# Editing an antibody Fv against a RelE/ParE family toxin

The target is a bacterial type II toxin-antitoxin system RelE/ParE family toxin.

Target sequence: MSYKIVTSANFKRKAKPLIKKYPSIKSELAVLGKEIAENPTQGTSLGQNCYKIRLAIRSKSTGKSGGARVITYVVTADEQVVLLTIYDKKNKANPESGELDQLLNDL

Starting Fv, numbered sequentially along each chain: VH: QVQLVQSGAEVKKPGASVKVSCKASGYTGKLYKMNWMRQAPGQGLEWMGWISFFNGSTKYADKFQGRVTFTLDTSISTAYMELSRLRSDDTAVYYCARPKLVPPYGLVYWGQGTLVTVSS VL: DVVMTQSPLSLPVTLGQPASISCRSSQSLLDRLGNNYLHWYLQKPGQSPQLLIYKASKRASGVPDRFSGSGSGTDFTLKISRVEAEDVGVYYCMQRLRQTVTFGQGTKLEIK

The two are predicted to dock like this:
């Protein structure tokens, strides 16, 4: 019952600056990856087999903002979860209208 | 639009090898697996395996394990299928096909097919 | 390995009459999210296969509503409510779950 985690080009591009700013994100993403592999549908459903997952950032101060959000897409036929994007919770709570469609079309 | 164009027909002798190309064009993601099928004259479709454009991993159907090799040239968006030690019963039309990662999920895009004839 | 079995293998039909094709899988095609990863294809004479029905019951874009799919788990059916001349060809069920692909033997539909 273990799904493979893959990253989209968009996820890689969005993750780079966050990892540089908050180095602990790399290890926190690794832990999240193991959790997703065992429970691929965790988080808040956004429809279209997409989920929003909270990611705590230990190197980020709790005084200004929370952690990040990771958006996933579950591909059950291939037993894969695609990491679609990551963003700082401070900047937005949910993907913008049409953003899920765009992220999926770019796959 | 996504299009898969295969190399032209080939005639081979038993014992030889054949390498069929499948070039993808149009905007496509890189998280898909190119599947290879064949269809002998008057027969049904037979899956040969796939190669992942994401990481180059392969899966071969048991029947073809040891005789088929899939490769990629990602710089030209092309997948290759090489079948070795050809026999007369390898005469078939060979297809590449790929799924979409979003609905409808099935093998949506198909190449035009490549006839490989193996005769003494 | 998943084995896909179709019946009948040959299906002569009078124009305007219904047609039905059965497909059985040796293993359940139901995923952990409740979806059936069984697909139907039509290969018209001289053409590459084209997707007709996906996930057992959903019509692909441009497929007429006289085509319908049903079933779950291991037993699936494709129905054509009224056969037309353009429906001639070979119908395949196909599974794509657990990273392999298996086709049924094919059902050749002909107008008698």

All structures and binding outcomes here are computed predictions, and none has been measured.

## VL L to N at position 33

The starting Fv is the first reference, the running best against which mutants are compared. Its VL L33, in CDR-L1, rests against target T76. With asparagine there, the mutant ranks far lower and is dropped. The model cannot place it reliably, but a polar amide may be a poor substitute for leucine's nonpolar surface.

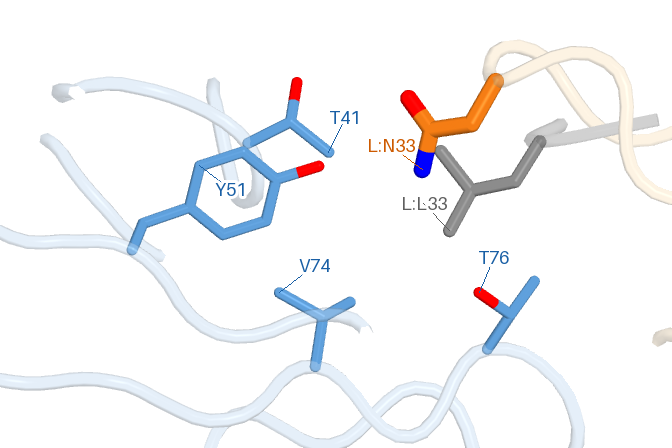
VL L to N at position 33, with the old side chain gray, the new one orange, and target T41, Y51, V74 and T76 blue. Here and below, any dashes link polar atoms that lie close in one sampled model; some don't hold up in repeat predictions, and the text doesn't count them.

## VL L to I at position 33

Isoleucine now replaces the same leucine beside target T76. Predicted binding is about the same, and the reference stands. VL I33 only grazes target N49 and T76, and VL R32 leaves target Y3. Hydrophobic character seems to matter more here than exact fit.

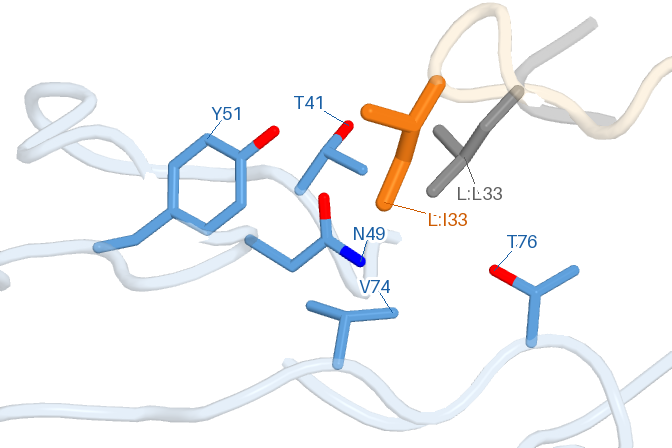
VL L to I at position 33, near target N49, V74 and T76.

## VL Q to N at position 99

VL Q99 in CDR-L3 lies against target D78, and asparagine shortens it by one methylene. The edit is predicted to improve binding and enters the reference. VL N99 keeps that packing, makes a backbone-to-backbone hydrogen bond with target A77, and hydrogen-bonds to target E79 and the D78 backbone. VH K33 also bonds to that backbone, while VL R32 loses target Y3. The shorter amide probably lets the loop settle closer.

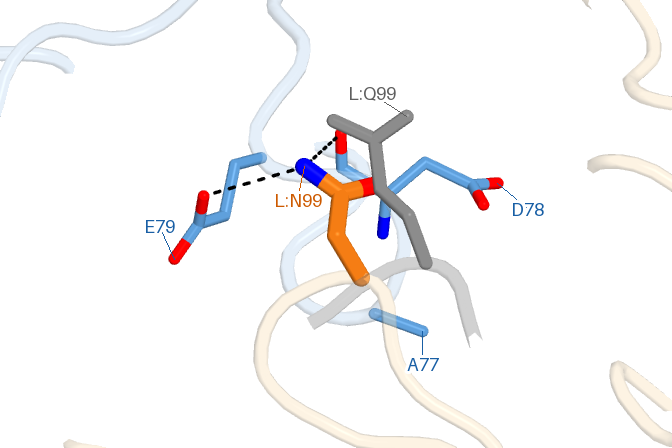
VL Q to N at position 99, with target A77, D78 and E79.

## VL R to L at position 96

VL R96, also in CDR-L3, forms a salt bridge with target D78. The leucine mutant is far less likely to bind, by the model, so arginine stays. No trustworthy complex emerges, though removing a positive partner of the aspartate is a plausible cause.

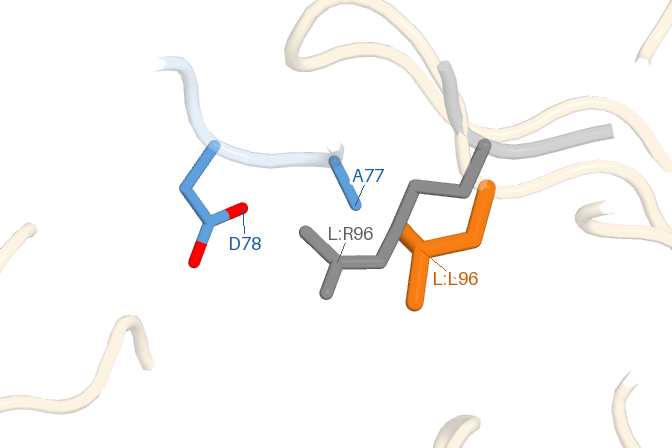
VL R to L at position 96, beside target A77 and D78.

## VH V to D at position 102

In CDR-H3, VH V102 nestles against target Y73 and L104. Aspartate is predicted to impair binding severely and is discarded. Its binding geometry is uncertain, but burying a charge between aromatic and aliphatic side chains would likely be costly.

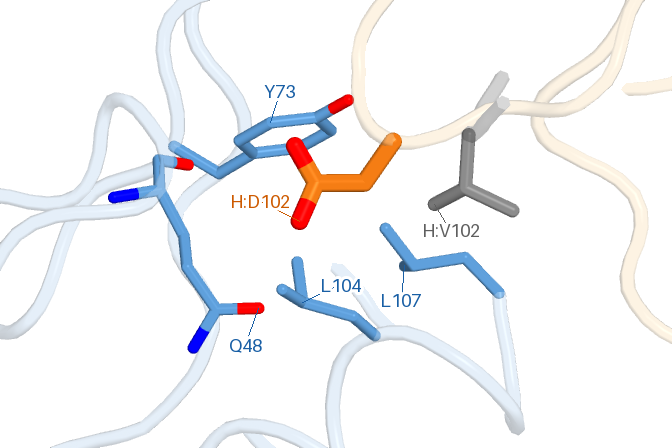
VH V to D at position 102, among target Y73, L104 and L107.

## VH P to Y at position 103

Neighbouring VH P103 only brushes target Y73. Tyrosine in its place ranks far lower, leaving the reference unchanged. Without a dependable structure, the reason is a guess: the large ring may not fit, or it may reshape CDR-H3.

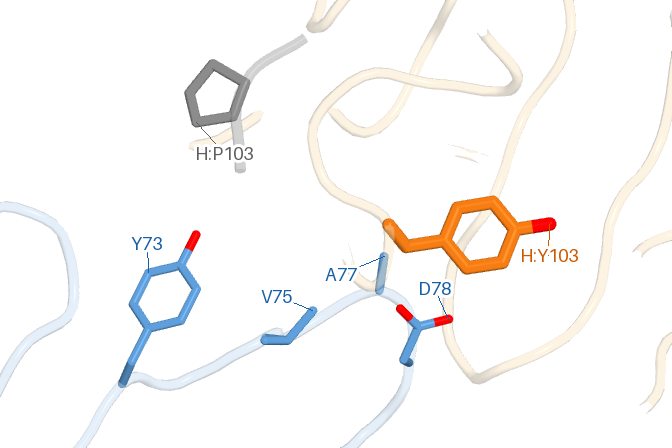
VH P to Y at position 103, laid onto the reference's pose near target Y73, V75, A77 and D78.

## VH V to P at position 102

This mutant puts proline in place of the valine touching target Y73 and L104. The model finds it much less likely to bind, and valine remains. No pose is convincing. Proline is nonpolar, but it restricts the backbone and removes an amide hydrogen, which could distort the loop.

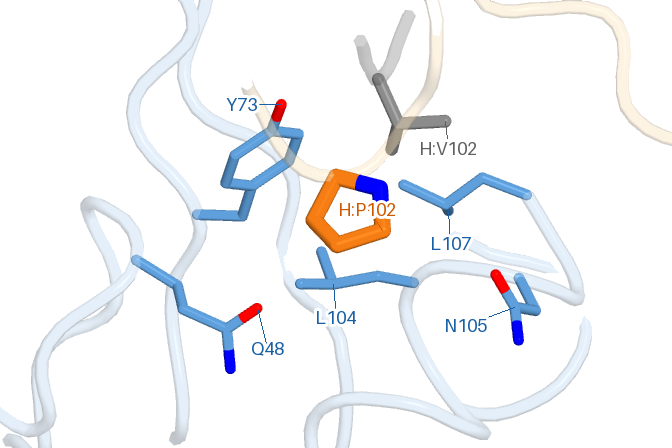
VH V to P at position 102, with target Q48, Y73, L104 and L107.

## VH F to Y at position 54

VH F54 in CDR-H2 leans on target V6, and tyrosine adds a hydroxyl to its ring. The mutant ranks higher and becomes the reference. VH Y54 retains the V6 contact and hydrogen-bonds to both the backbone and side chain of target T7. The gain likely comes from satisfying polar groups on this strand without sacrificing packing.

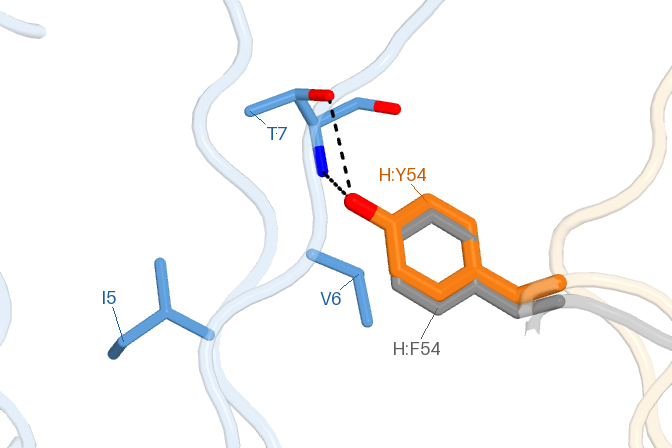
VH F to Y at position 54, alongside target I5, V6 and T7.

## VH V to P at position 102, with VH Y54 present

Proline again replaces the valine that contacts target Y73 and L104, now in the updated reference. It ranks far lower and is not kept. VH P102 touches target L104 but not Y73. Although VL L33 gains target T41, VH L31 loses target V6 and VH Y54 loses one bond to target T7. A misshapen CDR-H3 may thus disturb other loops' contacts.

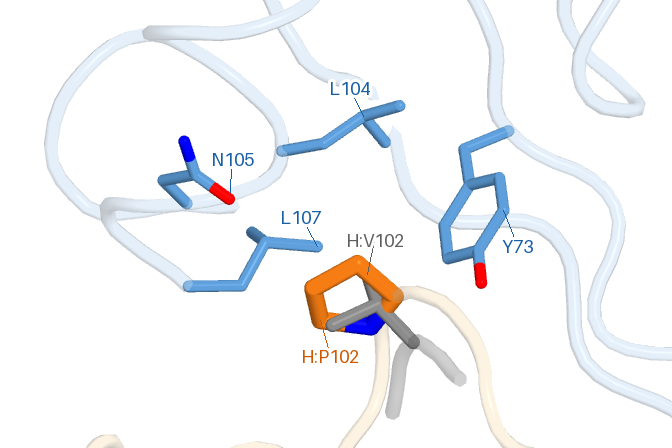
VH V to P at position 102, near target Y73, L104, N105 and L107.

## VH K to S at position 33

VH K33 in CDR-H1 holds target D78 through a salt bridge, packing and a hydrogen bond to its backbone. Serine is predicted to impair binding greatly, so lysine stays. VH S33 makes no lasting contact, VL N99 loses its hold on target D78, and VH L31 leaves target V6. Lysine's reach and charge appear to support a wider network.

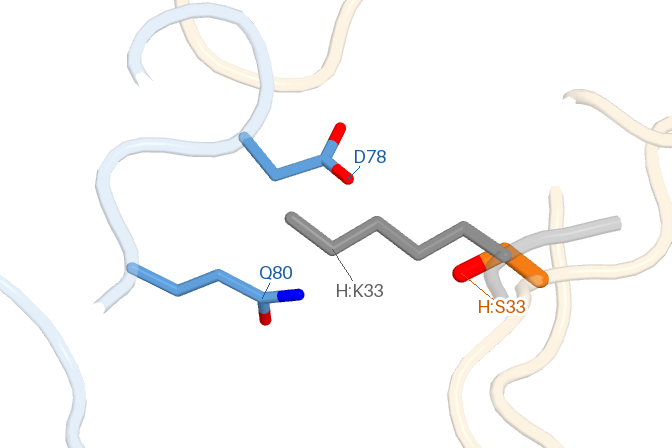
VH K to S at position 33, with target D78 and Q80.

## VH N to D at position 55

VH N55 in CDR-H2 has no consistent partner on the target. Aspartate, similar in shape but negative, makes the Fv more likely to bind, by the model, and is carried forward. VH D55 forms a salt bridge with target K4, and VL R96 gains packing against target A77. Pairing with the nearby lysine is the simplest explanation.

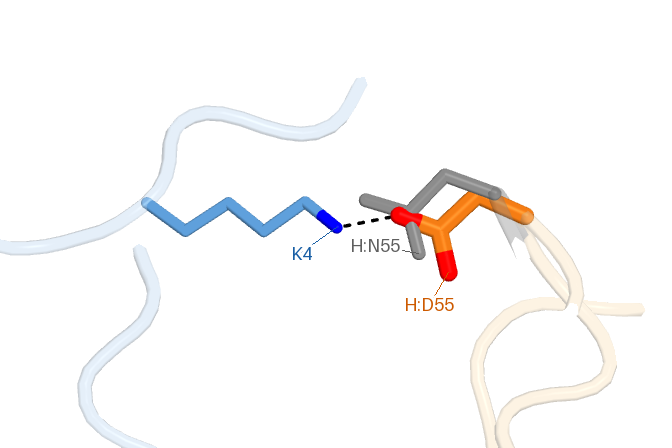
VH N to D at position 55, with target K4.

## VL R to S at position 96

VL R96 now touches target A77 as well as pairing with D78. The serine mutant ranks far lower and is set aside. VL S96 scarcely reaches A77, while VH K33 and VL Y37 lose packing on target D78 and T76, respectively. Since neither leucine nor serine serves, the long, positive side chain is probably what counts.

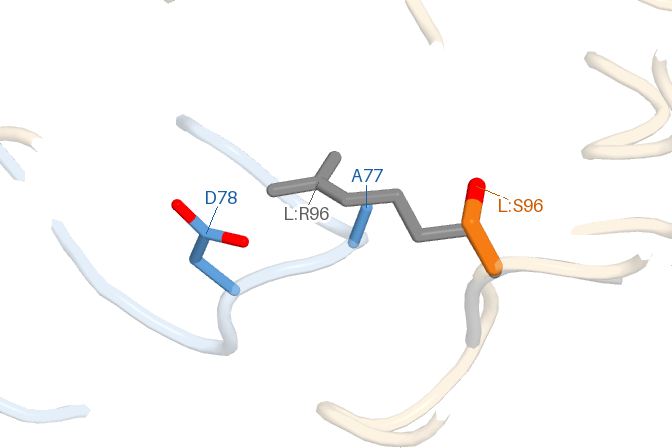
VL R to S at position 96, beside target A77 and D78.

## VH K to N at position 33

Asparagine replaces the CDR-H1 lysine that packs and pairs with target D78. This is predicted to impair binding, and the reference holds. VH N33 makes only glancing contact with D78. VH L31 gains a backbone hydrogen bond to target Q80, but packing fades between VH Y27 and target L107, and between VL Y37 and target T76. A shorter, neutral group again seems unable to replace lysine.

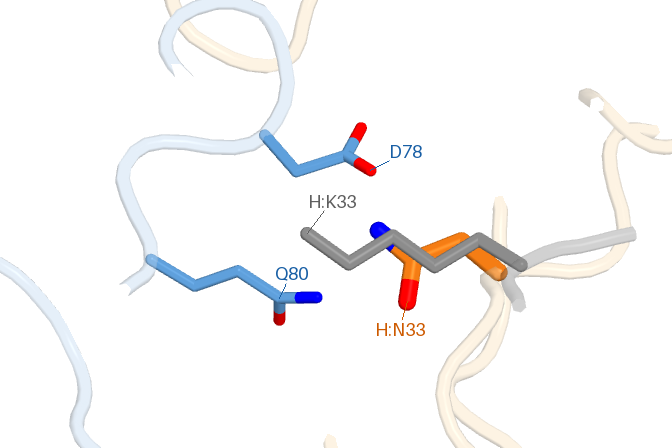
VH K to N at position 33, near target D78 and Q80.

## VL Y to L at position 37

VL Y37 in CDR-L1 hydrogen-bonds to target T76 and lies against T76 and A77. With leucine, the mutant ranks higher and takes over as the reference. VL L37 keeps only the A77 contact, but VL L33 gains packing on target N49 and T76, and VH Y54 on target K4. The smaller residue may let the surfaces seat better, outweighing the lost bond.

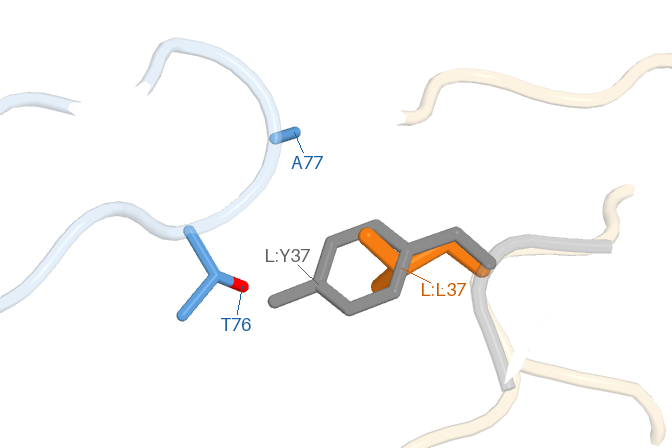
VL Y to L at position 37, with target T76 and A77.

## VH Y to A at position 105

VH Y105 in CDR-H3 hydrogen-bonds to target N49. Trimming it to alanine leaves the ranking essentially level, and the edit is not adopted. VH A105 has no stable contact, suggesting that the bond adds little, perhaps because water can replace it.

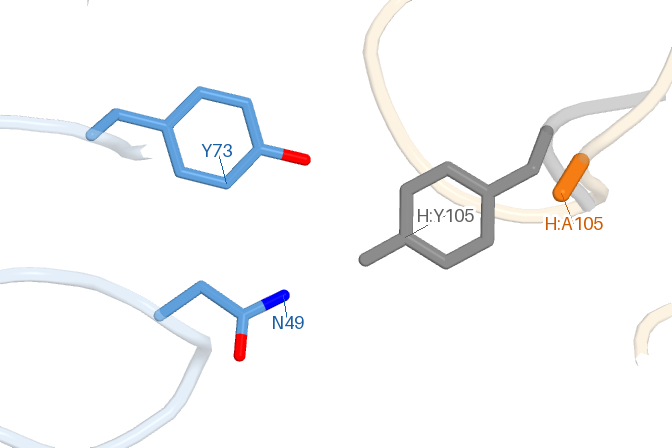
VH Y to A at position 105, near target N49 and Y73.

## VH L to W at position 101

VH L101 in CDR-H3 touches target L107 and hydrogen-bonds through its backbone to target Y73. The tryptophan mutant is less likely to bind, by the model, so leucine remains. VH W101 keeps both contacts and adds target V75. However, VH V102 loses target Y73, and VH Y27 loses its bond to the target L107 backbone. The bulky ring probably displaces its neighbours.

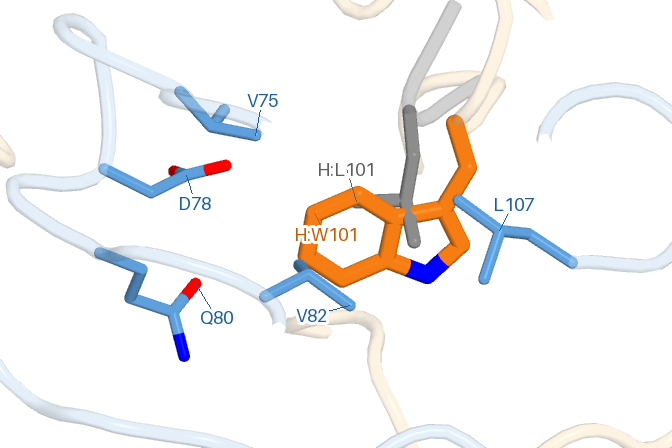
VH L to W at position 101, among target V75, V82 and L107.

## VH Y to S at position 105

Serine offers a hydroxyl on a shorter side chain than the tyrosine bonded to target N49. Predicted binding hardly changes, and the reference keeps tyrosine. VH S105 finds no steady partner, while VH L31 gains a backbone hydrogen bond to target Q80. As with alanine, the ring looks dispensable.

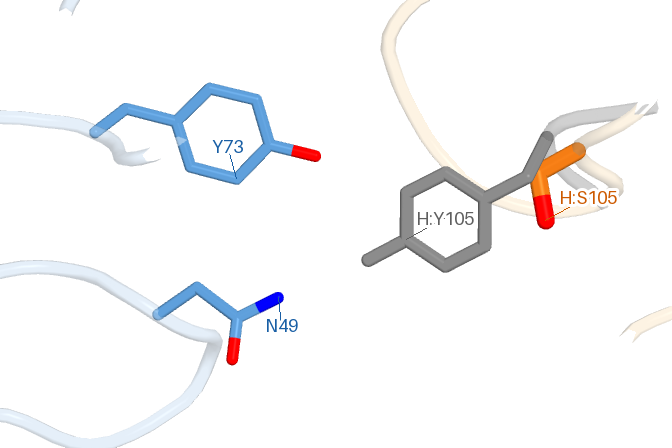
VH Y to S at position 105, with target N49 and Y73.

## VH P to T at position 103

Threonine replaces the CDR-H3 proline that skims target Y73. The mutant ranks about even with the reference and is not carried forward. VH T103 makes no persistent contact, and VH Y54 loses target K4. Proline's rigidity seems unnecessary, which points to bulk as tyrosine's problem here.

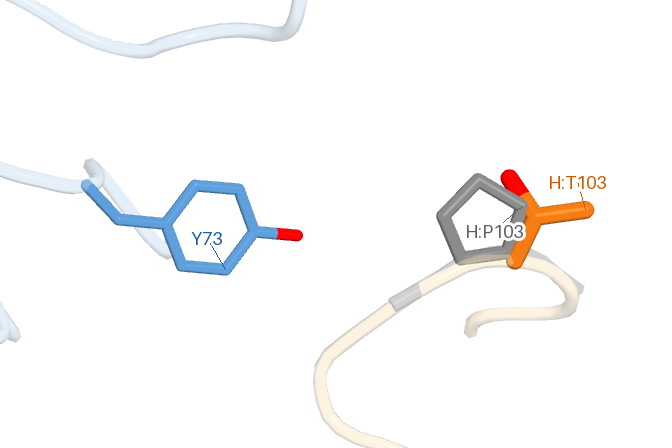
VH P to T at position 103, beside target Y73.

## The final design

The best design overall ranks far higher than the start. It carries VL Q to N at position 99, VH F to Y at position 54, VH N to D at position 55, and VL Y to L at position 37.

Final Fv: VH: QVQLVQSGAEVKKPGASVKVSCKASGYTGKLYKMNWMRQAPGQGLEWMGWISFYDGSTKYADKFQGRVTFTLDTSISTAYMELSRLRSDDTAVYYCARPKLVPPYGLVYWGQGTLVTVSS VL: DVVMTQSPLSLPVTLGQPASISCRSSQSLLDRLGNNLLHWYLQKPGQSPQLLIYKASKRASGVPDRFSGSGSGTDFTLKISRVEAEDVGVYYCMQRLRNTVTFGQGTKLEIK

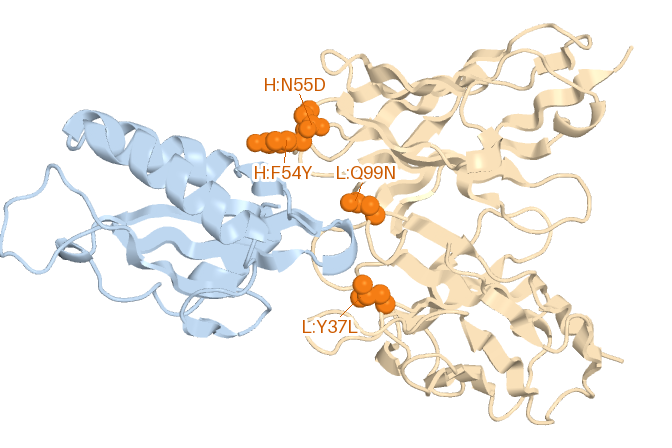
The final complex, with the target pale blue, the Fv pale orange, and side chains that differ from the start as orange spheres.

## What this target wants from a binder

The predictions favor surrounding target D78 with long, positive side chains at VH 33 and VL 96, plus a short amide at VL 99 to hydrogen-bond along target A77 to E79. On the target strand from K4 to T7, they favor a hydroxyl-bearing ring at VH 54 and a negative charge at VH 55.

Elsewhere they prefer modest hydrophobic residues: VH L101 and V102 against target Y73, L104 and L107, leucine or isoleucine at VL 33 near target T76, and leucine at VL 37 on target A77. VH 105 tolerates small residues, and VH 103 accepts threonine.

The predictions argue against shorter, neutral residues at VH 33 or VL 96, asparagine at VL 33, aspartate or proline at VH 102, and large aromatic rings at VH 101 or 103.